The problem at this site is one of mixed chemistry. The target offers a greasy stretch of helix, with Leu159, Ala162, Phe163, Leu165 and Val166, and beside it strands and loops where polar backbone lies among side chains such as Leu78 and Thr79. Lysines and arginines, Lys158, Lys76 and Arg148 among them, are scattered around both. A binder has to cover the grease without leaving the polar and charged groups unanswered. The target was the cyclic nucleotide-binding domain-containing protein from a Marinimicrobia bacterium, and the binder a 72-residue minibinder of three helices with a loop-like tail. Structures and binding effects alike were computed here, and only experiments could confirm them.

Target sequence: MDIKQLKSFSVFQNIADEEAKYFFDITEEVRISEGNIFIKEGEVGDSMYMLVDGKVEVSQALTLNLDRQGKDHREKALTKFSSDQLPPPLFGEMSLFNENDLRTANVKALTDCHLLKIMKDDFLRICDAHPDTGYKIMLALCRVLCIRLVNANNNVLKLTTAFSLVLER

Starting binder, the first baseline: QHLTYEQFEELVRLLNKFMAESNGGEPVISDEELEEIFRRGREAEERGEFEEYLEDIMPWLIRYFMRGNINV

In silico complex, binder last:
């Protein structure tokens, strides 16, 4: 791993190399074999991940009340991330902002994966120690969250519009 | 709040079409997945259990269609 690889991720793109080095020093390389779940729904989130190489699948347990014993537990893949995306995927970052924030989904390696991992406490410590750098990082994260919020709002509109069209006939 | 099976099928197809616009023209739910969803719906309707099927499947479908950016 080098500084250039770290800066390929959107959260670090707008800081100088010497600023990125603060985060490089707290970054762990993680290798996950195909088939393994490395983020588990319901566990406390304490870290964020960056996908350097491979593919992962995000899924949630969904309870269906259709069996004779009252419940049918299913996992449904919600989305996939691939290192071929530009910028490459970063996930798990929401845990940085909330104490005892629970993971909302499972993440499973679909291939052998190479990831970068940063612990929440280390990340926040660096941002606190270097406020000018921390501002840039937090601004980058806010931009990502704004895009996600706009997309979620558009999906709500699509849903309500579809309901209206179907029910008004 | 009561959907007929026909309204349910129209809703799912319409949502899948709307969401394809955000997915580069690719359907969010594959034809194979749609067939399974509709097969289970028809079976539930035949057994008089369609309302129970809706109560179980709709929250999953809504969450699935709302998944633009999943936070873990």
């Amino acid at each position: 791993m080098d500084i250039k690889q770290l800066k390929s991720f959107s959260v670090f793109q707008n800081i100088a190399d010497e600023e990125a080095k603060y985060f490089f020093d707290i970054t762990e390389e993680v290798r996950i074999s195909e088939g393994n779940i490395f983020i588990k729904e319901g566990e406390v989130g304490d870290s964020m991940y960056m996908l350097v190489d491979g593919k992962v699948e995000v899924s949630q347990a969904l309870t269906l009340n259709l069996d004779r014993q009252g419940k049918d537990h299913r996992e449904k893949a919600l989305t996939k991330f691939s290192s071929d995306q530009l910028p490459p995927p970063l996930f798990g970052e929401m845990s940085l902002f909330n104490e005892n924030d629970l993971r909302t989904a499972n993440v499973k390696a679909l291939t052998d994966c190479h990831l970068l991992k940063i612990m929440k406490d280390d990340f926040l410590r660096i941002c606190d120690a270097h406020p000018d750098t921390g501002y840039k990082i937090m601004l980058a994260l806010c931009r990502v969250l704004c895009i996600r919020l706009v997309n979620a709002n558009n999906n709500v509109l699509k849903l309500t519009t579809a309901f209206s069209l179907v029910l008004e006939r | 709040q009561h959907l007929t099976y026909e309204q349910f099928e129209e809703l799912v197809r319409l949502l899948n079409k709307f969401m394809a616009e955000s997915n580069g023209g690719e359907p969010v739910i594959s034809d194979e997945e749609l067939e399974e969803i509709f097969r289970r719906g028809r079976e539930a309707e035949e057994r008089g259990e369609f309302e129970e099927y809706l109560e179980d499947i709709m929250p999953w479908l809504i969450r699935y269609f709302m998944r633009g950016n999943i936070n873990v």

The model gave no trustworthy placement of this starting binder on the target, so its contacts could not be read.

The first candidate carried aspartate in place of Ser22, on the binder's first helix. Aspartate vs. the baseline, predicted binding: a tie. The change swaps a small neutral side chain for a negatively charged one, but neither version had a dependable pose, so the contacts could not show whether the charge met a partner. The baseline stayed as it was.

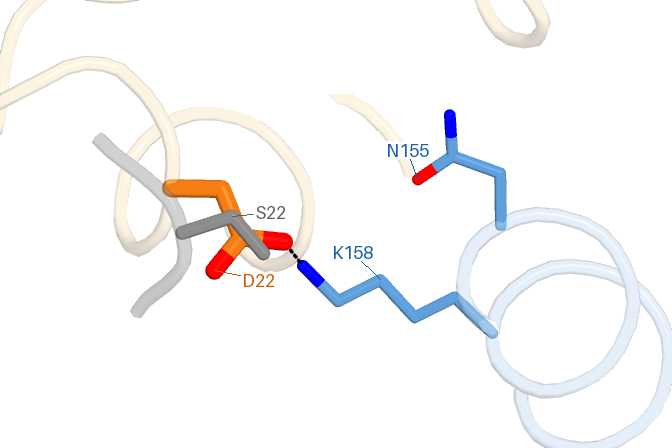
The change of binder Ser22 to aspartate, with the old side chain in gray, the new one in orange and target residues Asn155 and Lys158 in blue. Only one of the repeated predictions is pictured each time, with dashes for its possible hydrogen bonds; the text counts only contacts that most of the models share.

The second candidate had methionine in place of Tyr53, on the third helix. Judged against the baseline, its predicted hold on the target was looser. Methionine is flexible and greasy, and it lacks tyrosine's ring and hydroxyl. Which of these mattered could not be read without a reliable pose. Tyr53 was kept.

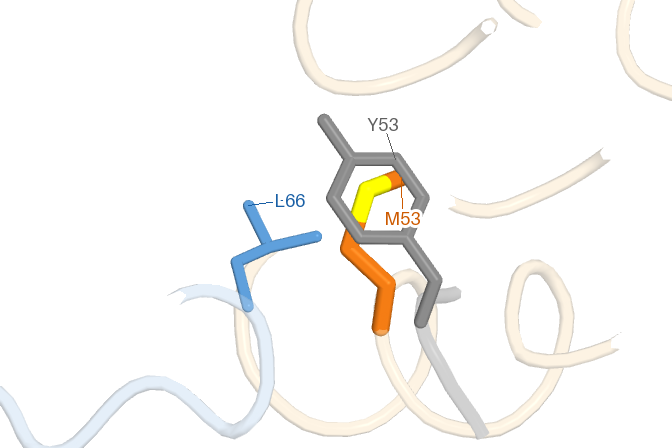
Methionine in place of binder Tyr53, shown with target residue Leu66.

The next candidate made two changes, phenylalanine in place of Gln7 on the first helix and phenylalanine in place of Asp56 on the third. Scoring the pair suggested poorer binding to the target. Each change trades a polar side chain for a large aromatic one, and the second also removes a negative charge. With both made at once and no clear contacts, the loss could not be assigned to either. The baseline was unchanged.

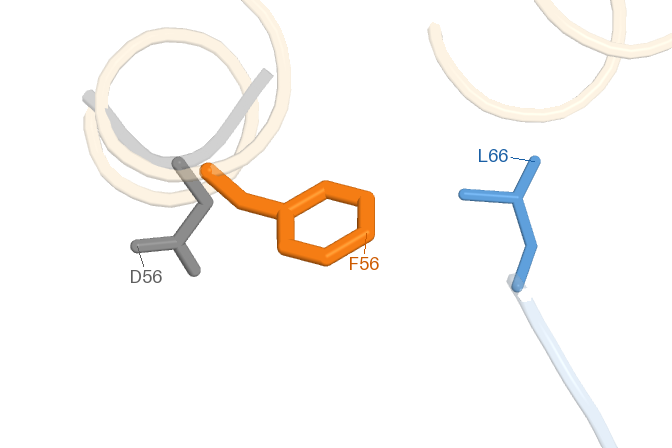
Phenylalanine in place of binder Asp56, with the old binder laid onto the new pose and target residue Leu66 drawn.

Another pair followed: arginine in place of Leu14, on the first helix, and glutamine in place of Arg63, on the third. Applied to this binder, the two were predicted to yield a looser binder of the target. One change put a charge where there had been a greasy side chain, and the other took a charge away. The pose was again too uncertain to say which did the harm, and neither was kept.

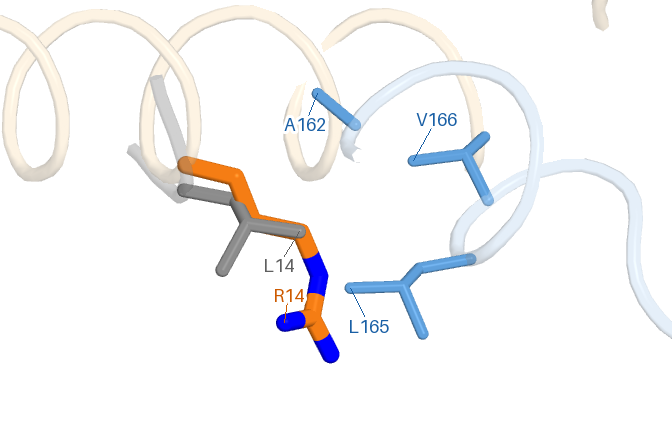
Arginine in place of binder Leu14, shown with target residues Ala162, Leu165 and Val166.

Then came tryptophan in place of Ile70, in the tail after the third helix. The candidate's affinity was estimated to be close to that of the baseline. Tryptophan is much bulkier than isoleucine, though both are largely hydrophobic. No contact could be trusted on either side of the comparison, so the tie went unexplained. Ile70 stayed.

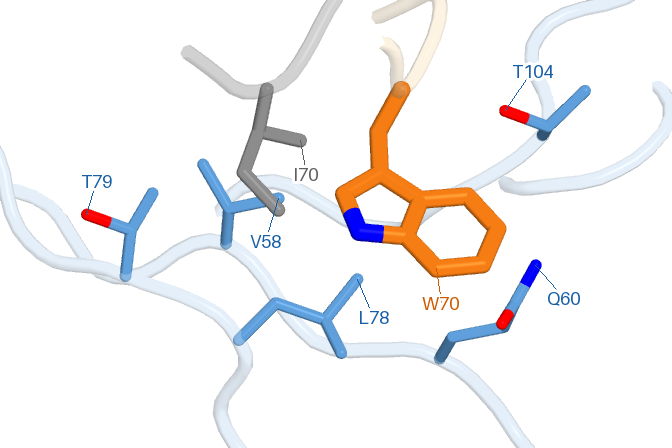
Tryptophan in place of binder Ile70, shown with target residues Val58, Gln60, Leu78, Thr79 and Thr104.

One residue earlier in the tail, a candidate carried threonine in place of Asn69. Threonine vs. the baseline, predicted binding: a tie. The change replaces an amide with a hydroxyl and a methyl group, so some polarity survives. The models did not settle what either side chain touched, and Asn69 was retained.

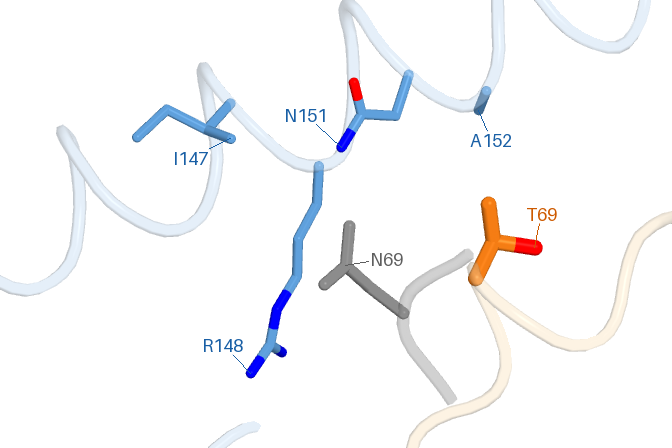
Threonine in place of binder Asn69, shown with target residues Ile147, Arg148, Asn151 and Ala152.

On the third helix, the next candidate had arginine in place of Tyr64. Judged against the baseline, its predicted hold on the target was firmer. Tyr64 had no readable contacts, but Arg64 came with a confident pose: its side chain hydrogen-bonded to the backbone of the target's Ala77 and Leu78 and also lay against Leu78. Arginine probably suits this strand because it is long and can pair a polar end with a partly greasy stem. This candidate became the new baseline.

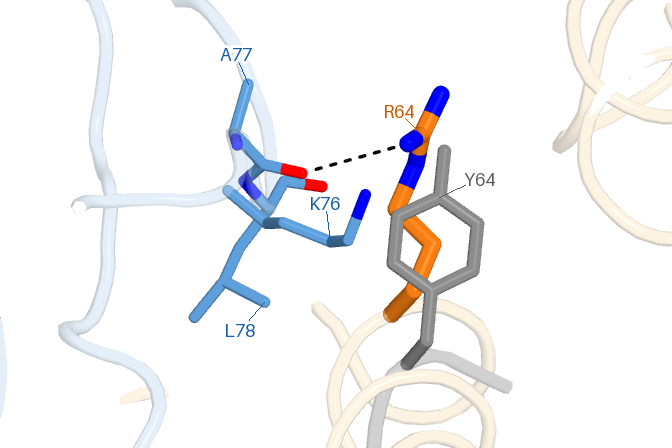
Arginine in place of binder Tyr64, shown with target residues Lys76, Ala77 and Leu78.

Arginine in place of Leu14 was then tried alone, on the new baseline. Scoring it suggested poorer binding to the target. Leu14 had rested on the target's Ala162 and Leu165, and with arginine there the confident pose was gone. The likely reason is that a charged side chain is a poor match for so greasy a patch. Here the loss belonged to this one change, and leucine was kept.

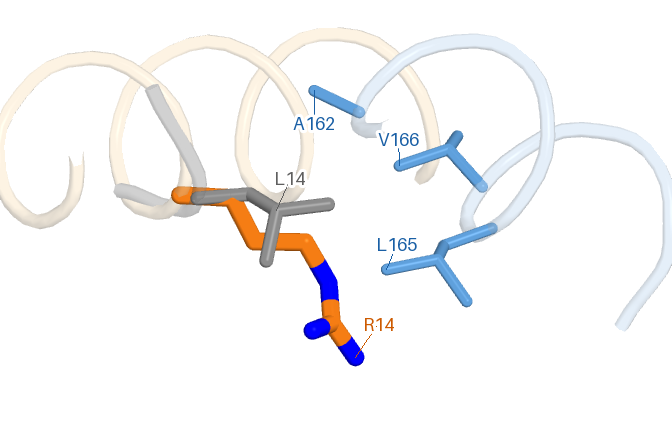
Arginine in place of binder Leu14 on the newer baseline, shown with target residues Ala162, Leu165 and Val166.

The same position then received tryptophan in place of Leu14. Applied to this binder, the change was predicted to yield a far looser binder of the target. Tryptophan is hydrophobic, so charge cannot be the objection. Its size may be, since leucine had fitted against Ala162 and Leu165 and the bulkier ring system left no dependable pose. Leu14 stayed in the baseline.

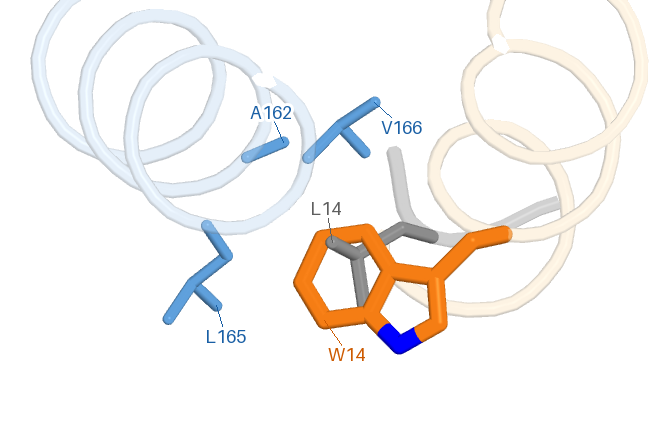
Tryptophan in place of binder Leu14, shown with target residues Ala162, Leu165 and Val166.

In the tail, a candidate carried asparagine in place of Gly68. Its affinity for the target was estimated to be higher than that of the baseline. Gly68, with no side chain to offer, had made only marginal contact with the target's Arg148, whereas Asn68 hydrogen-bonded to the target's Asn155. Elsewhere, the binder's Asp56 now bonded to the backbone of target Leu64, and Arg63 bonded to the backbone of Thr104 and packed on Leu78, while Ile70 lost its own contact with Leu78. The plainest inference is that an amide gave this spot a polar partner it had lacked. Asn68 was carried forward.

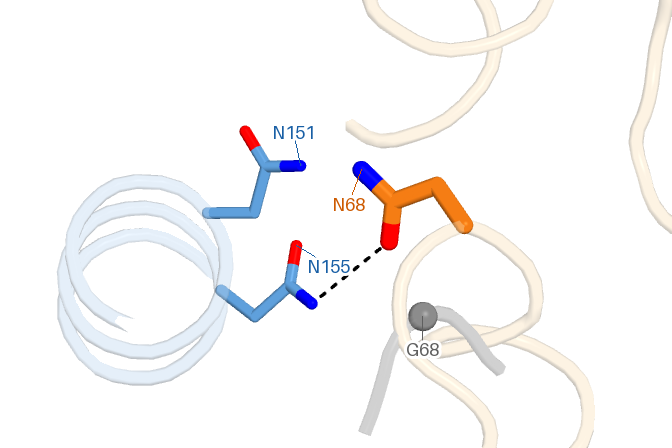
Asparagine in place of binder Gly68, shown with target residues Asn151 and Asn155.

Position 70 came up again, this time with valine in place of Ile70. Valine vs. the baseline, predicted binding: advantage to the baseline. Isoleucine had packed on the target's Thr79, and the shorter valine settled on Leu78 instead. The binder's Trp60 lost its packing on Leu78 and its bond to the backbone of Lys76, and Asp56 lost its bond to Leu64. Valine's smaller greasy surface may have anchored the tail less well. Isoleucine was kept.

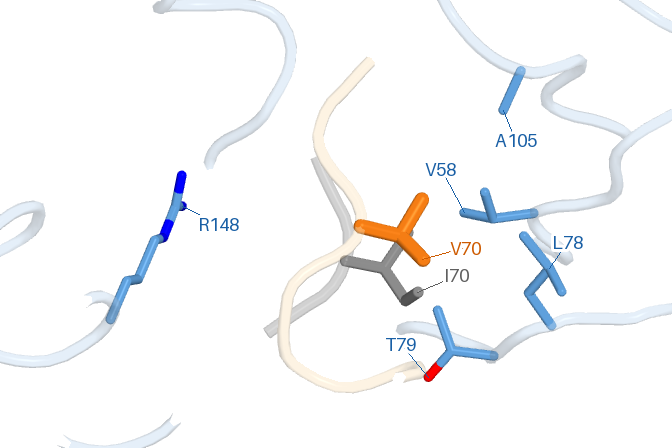
Valine in place of binder Ile70, shown with target residues Val58, Leu78, Thr79, Ala105 and Arg148.

On the second helix, a candidate had glutamate in place of Arg40, a full reversal of charge. Judged against the baseline, its predicted hold on the target was firmer. Arg40 had formed a salt bridge with the target's Asp72 but sat near the like-charged Lys76. Glu40 instead made salt bridges with Arg74 and Lys76. A negative side chain probably suits this basic patch better. Some contacts were lost, among them the bond from Asn68 to Asn155, yet the overall prediction still improved. Glu40 joined the baseline.

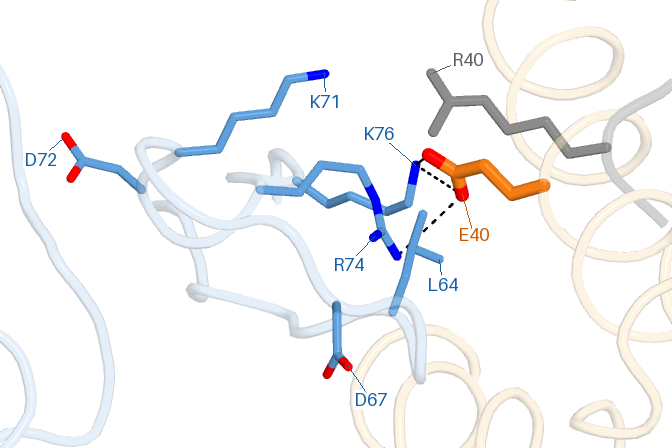
Glutamate in place of binder Arg40, shown with target residues Leu64, Asp67, Lys71, Asp72, Arg74 and Lys76.

Two glutamates were then replaced together: arginine in place of Glu10, on the first helix, and leucine in place of Glu36, on the second. Scoring the pair suggested unchanged binding to the target. Arg10 packed on the target's Val166 just as Glu10 had. Leu36 lost the salt bridge that Glu36 had made with Lys76 and hardly met that lysine at all. Why this cost nothing overall is not clear from the contacts, and the pair may hide opposing effects. Neither change was carried forward.

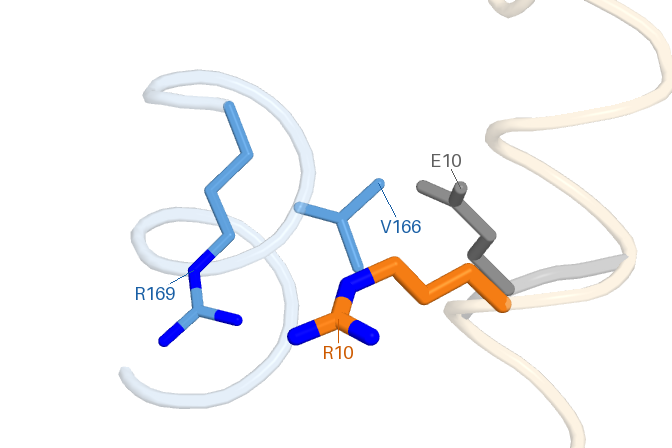
Arginine in place of binder Glu10, shown with target residues Val166 and Arg169.

Another double candidate combined aspartate in place of Ser22, on the first helix, with leucine in place of Phe65, on the third. Applied to this binder, the pair was predicted to yield a tighter binder of the target. Ser22 had hydrogen-bonded to the target's Lys158, and Asp22 formed a salt bridge with it, a natural match of opposite charges. Phe65 had only grazed Asn155, and Leu65 made no steady contact. Asn68 regained its bond to Asn155, although Phe18 and Met19 each lost a packing contact. The pair alone could not divide the credit. Both changes entered the baseline.

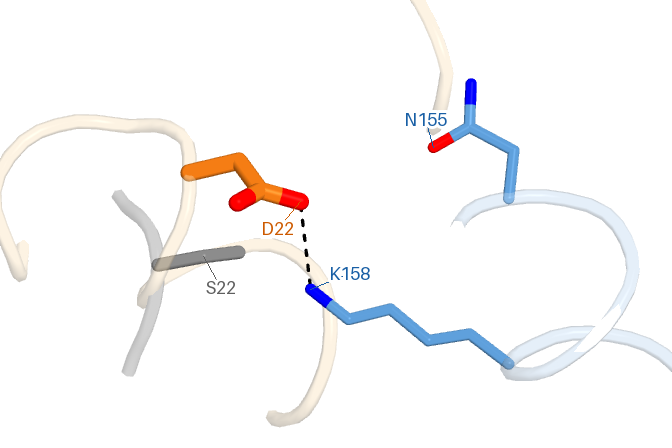
Aspartate in place of binder Ser22 on the later baseline, shown with target residues Asn155 and Lys158.

A single change then probed that aspartate: asparagine in place of Asp22. The candidate's affinity was estimated to be far lower than that of the baseline. Asn22 still hydrogen-bonded to the target's Lys158, but the salt bridge was gone. Since asparagine is close to aspartate in size, the missing negative charge is the likeliest cause. Met66, Arg67 and Asn68 also lost contacts with Leu159, Thr79 and Asn155. Asp22 was kept.

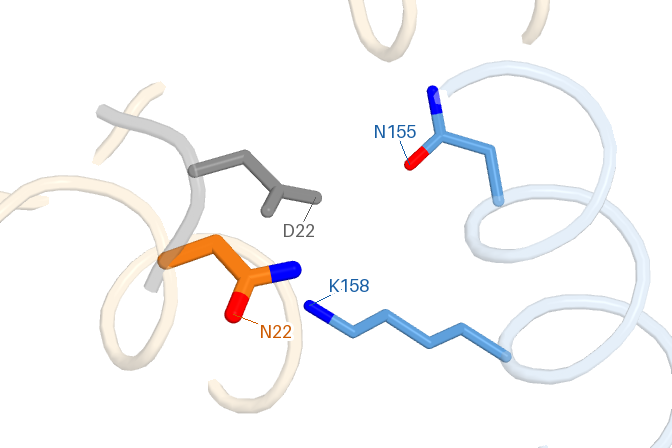
Asparagine in place of binder Asp22, shown with target residues Asn155 and Lys158.

Position 64 was revisited with tryptophan in place of Arg64. Tryptophan vs. the baseline, predicted binding: a large advantage to the baseline. Trp64 still packed on the target's Leu78 but lost the hydrogen bond that Arg64 had made to the backbone of Ala77. Trp60 nearby also gave up its packing on Gln60 and Leu62. It seems that grease alone does not satisfy this polar strand. Arg64 remained.

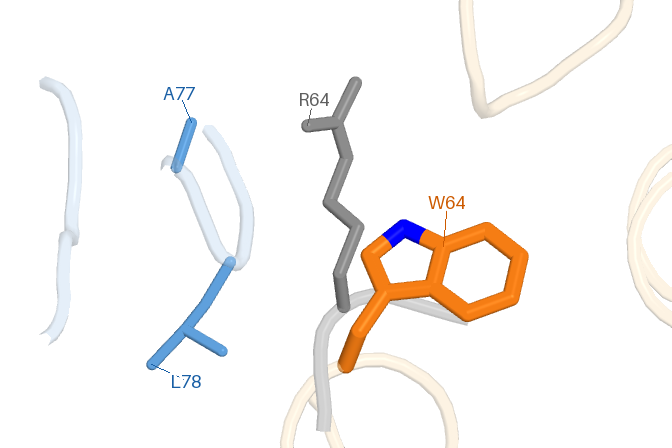
Tryptophan in place of binder Arg64, shown with target residues Ala77 and Leu78.

One helical turn earlier, a candidate had tyrosine in place of Trp60. Judged against the baseline, its predicted hold on the target was looser. Tyr60 still packed on the target's Leu62, Lys76 and Leu78 and bonded to the backbone of Ala77, but it lost the packing on Gln60 and the bond to the backbone of Lys76. The smaller ring probably covers less of the strand. Trp60 was kept.

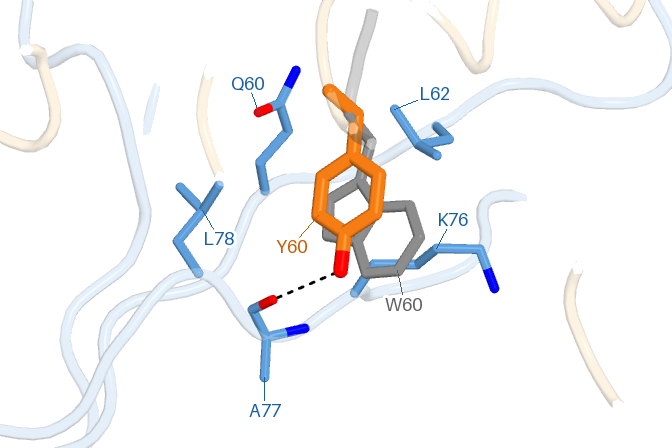
Tyrosine in place of binder Trp60, shown with target residues Gln60, Leu62, Lys76, Ala77 and Leu78.

The overall best was therefore the baseline already in hand, with Asp22, Glu40, Arg64, Leu65 and Asn68. It was predicted to bind far better than the starting binder, through an interface modelled with confidence.

Best binder: QHLTYEQFEELVRLLNKFMAEDNGGEPVISDEELEEIFREGREAEERGEFEEYLEDIMPWLIRRLMRNNINV

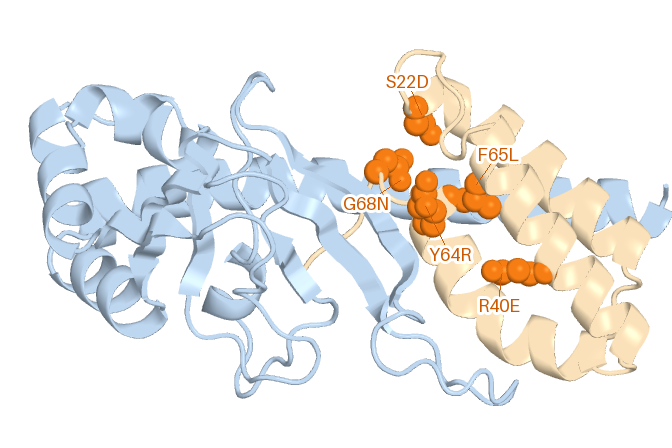
The whole final complex, with the target in pale blue, the binder in pale orange and the side chains that differ from the start as orange spheres.

What the predictions favor is a binder that answers each part of the site in kind. Against the greasy target helix, the first helix needs hydrophobic side chains of the right size: Leu14, beside Leu11, Leu15 and Phe18, covers Ala162 and its neighbors, and both a charge and a bulky ring at position 14 were predicted to hurt. At the edge of that patch, Lys158 wants a true negative charge, which Asp22 supplies alongside Glu21; a neutral amide at 22 fell far short. Along the strand, position 64 favors arginine, which reaches the backbone of Ala77 while packing on Leu78, over either aromatic tried there. Position 60 favors the broad ring of tryptophan. In the tail, asparagine at 68 bonds to Asn155, and isoleucine at 70 was preferred to valine, though tryptophan there tied with isoleucine before any pose was clear.

Other lessons are looser. Glutamate at 40 was favored over arginine near Arg74 and Lys76, yet it shows no steady contact in the final model. The value of Leu65 was never separated from that of Asp22, and the paired changes at 7 and 56, and at 10 and 36, leave those positions unresolved. The things to avoid are charge buried against the greasy helix, bulk where leucine already fits, polar backbone left without a partner, and positive side chains crowding the target's own lysines and arginines.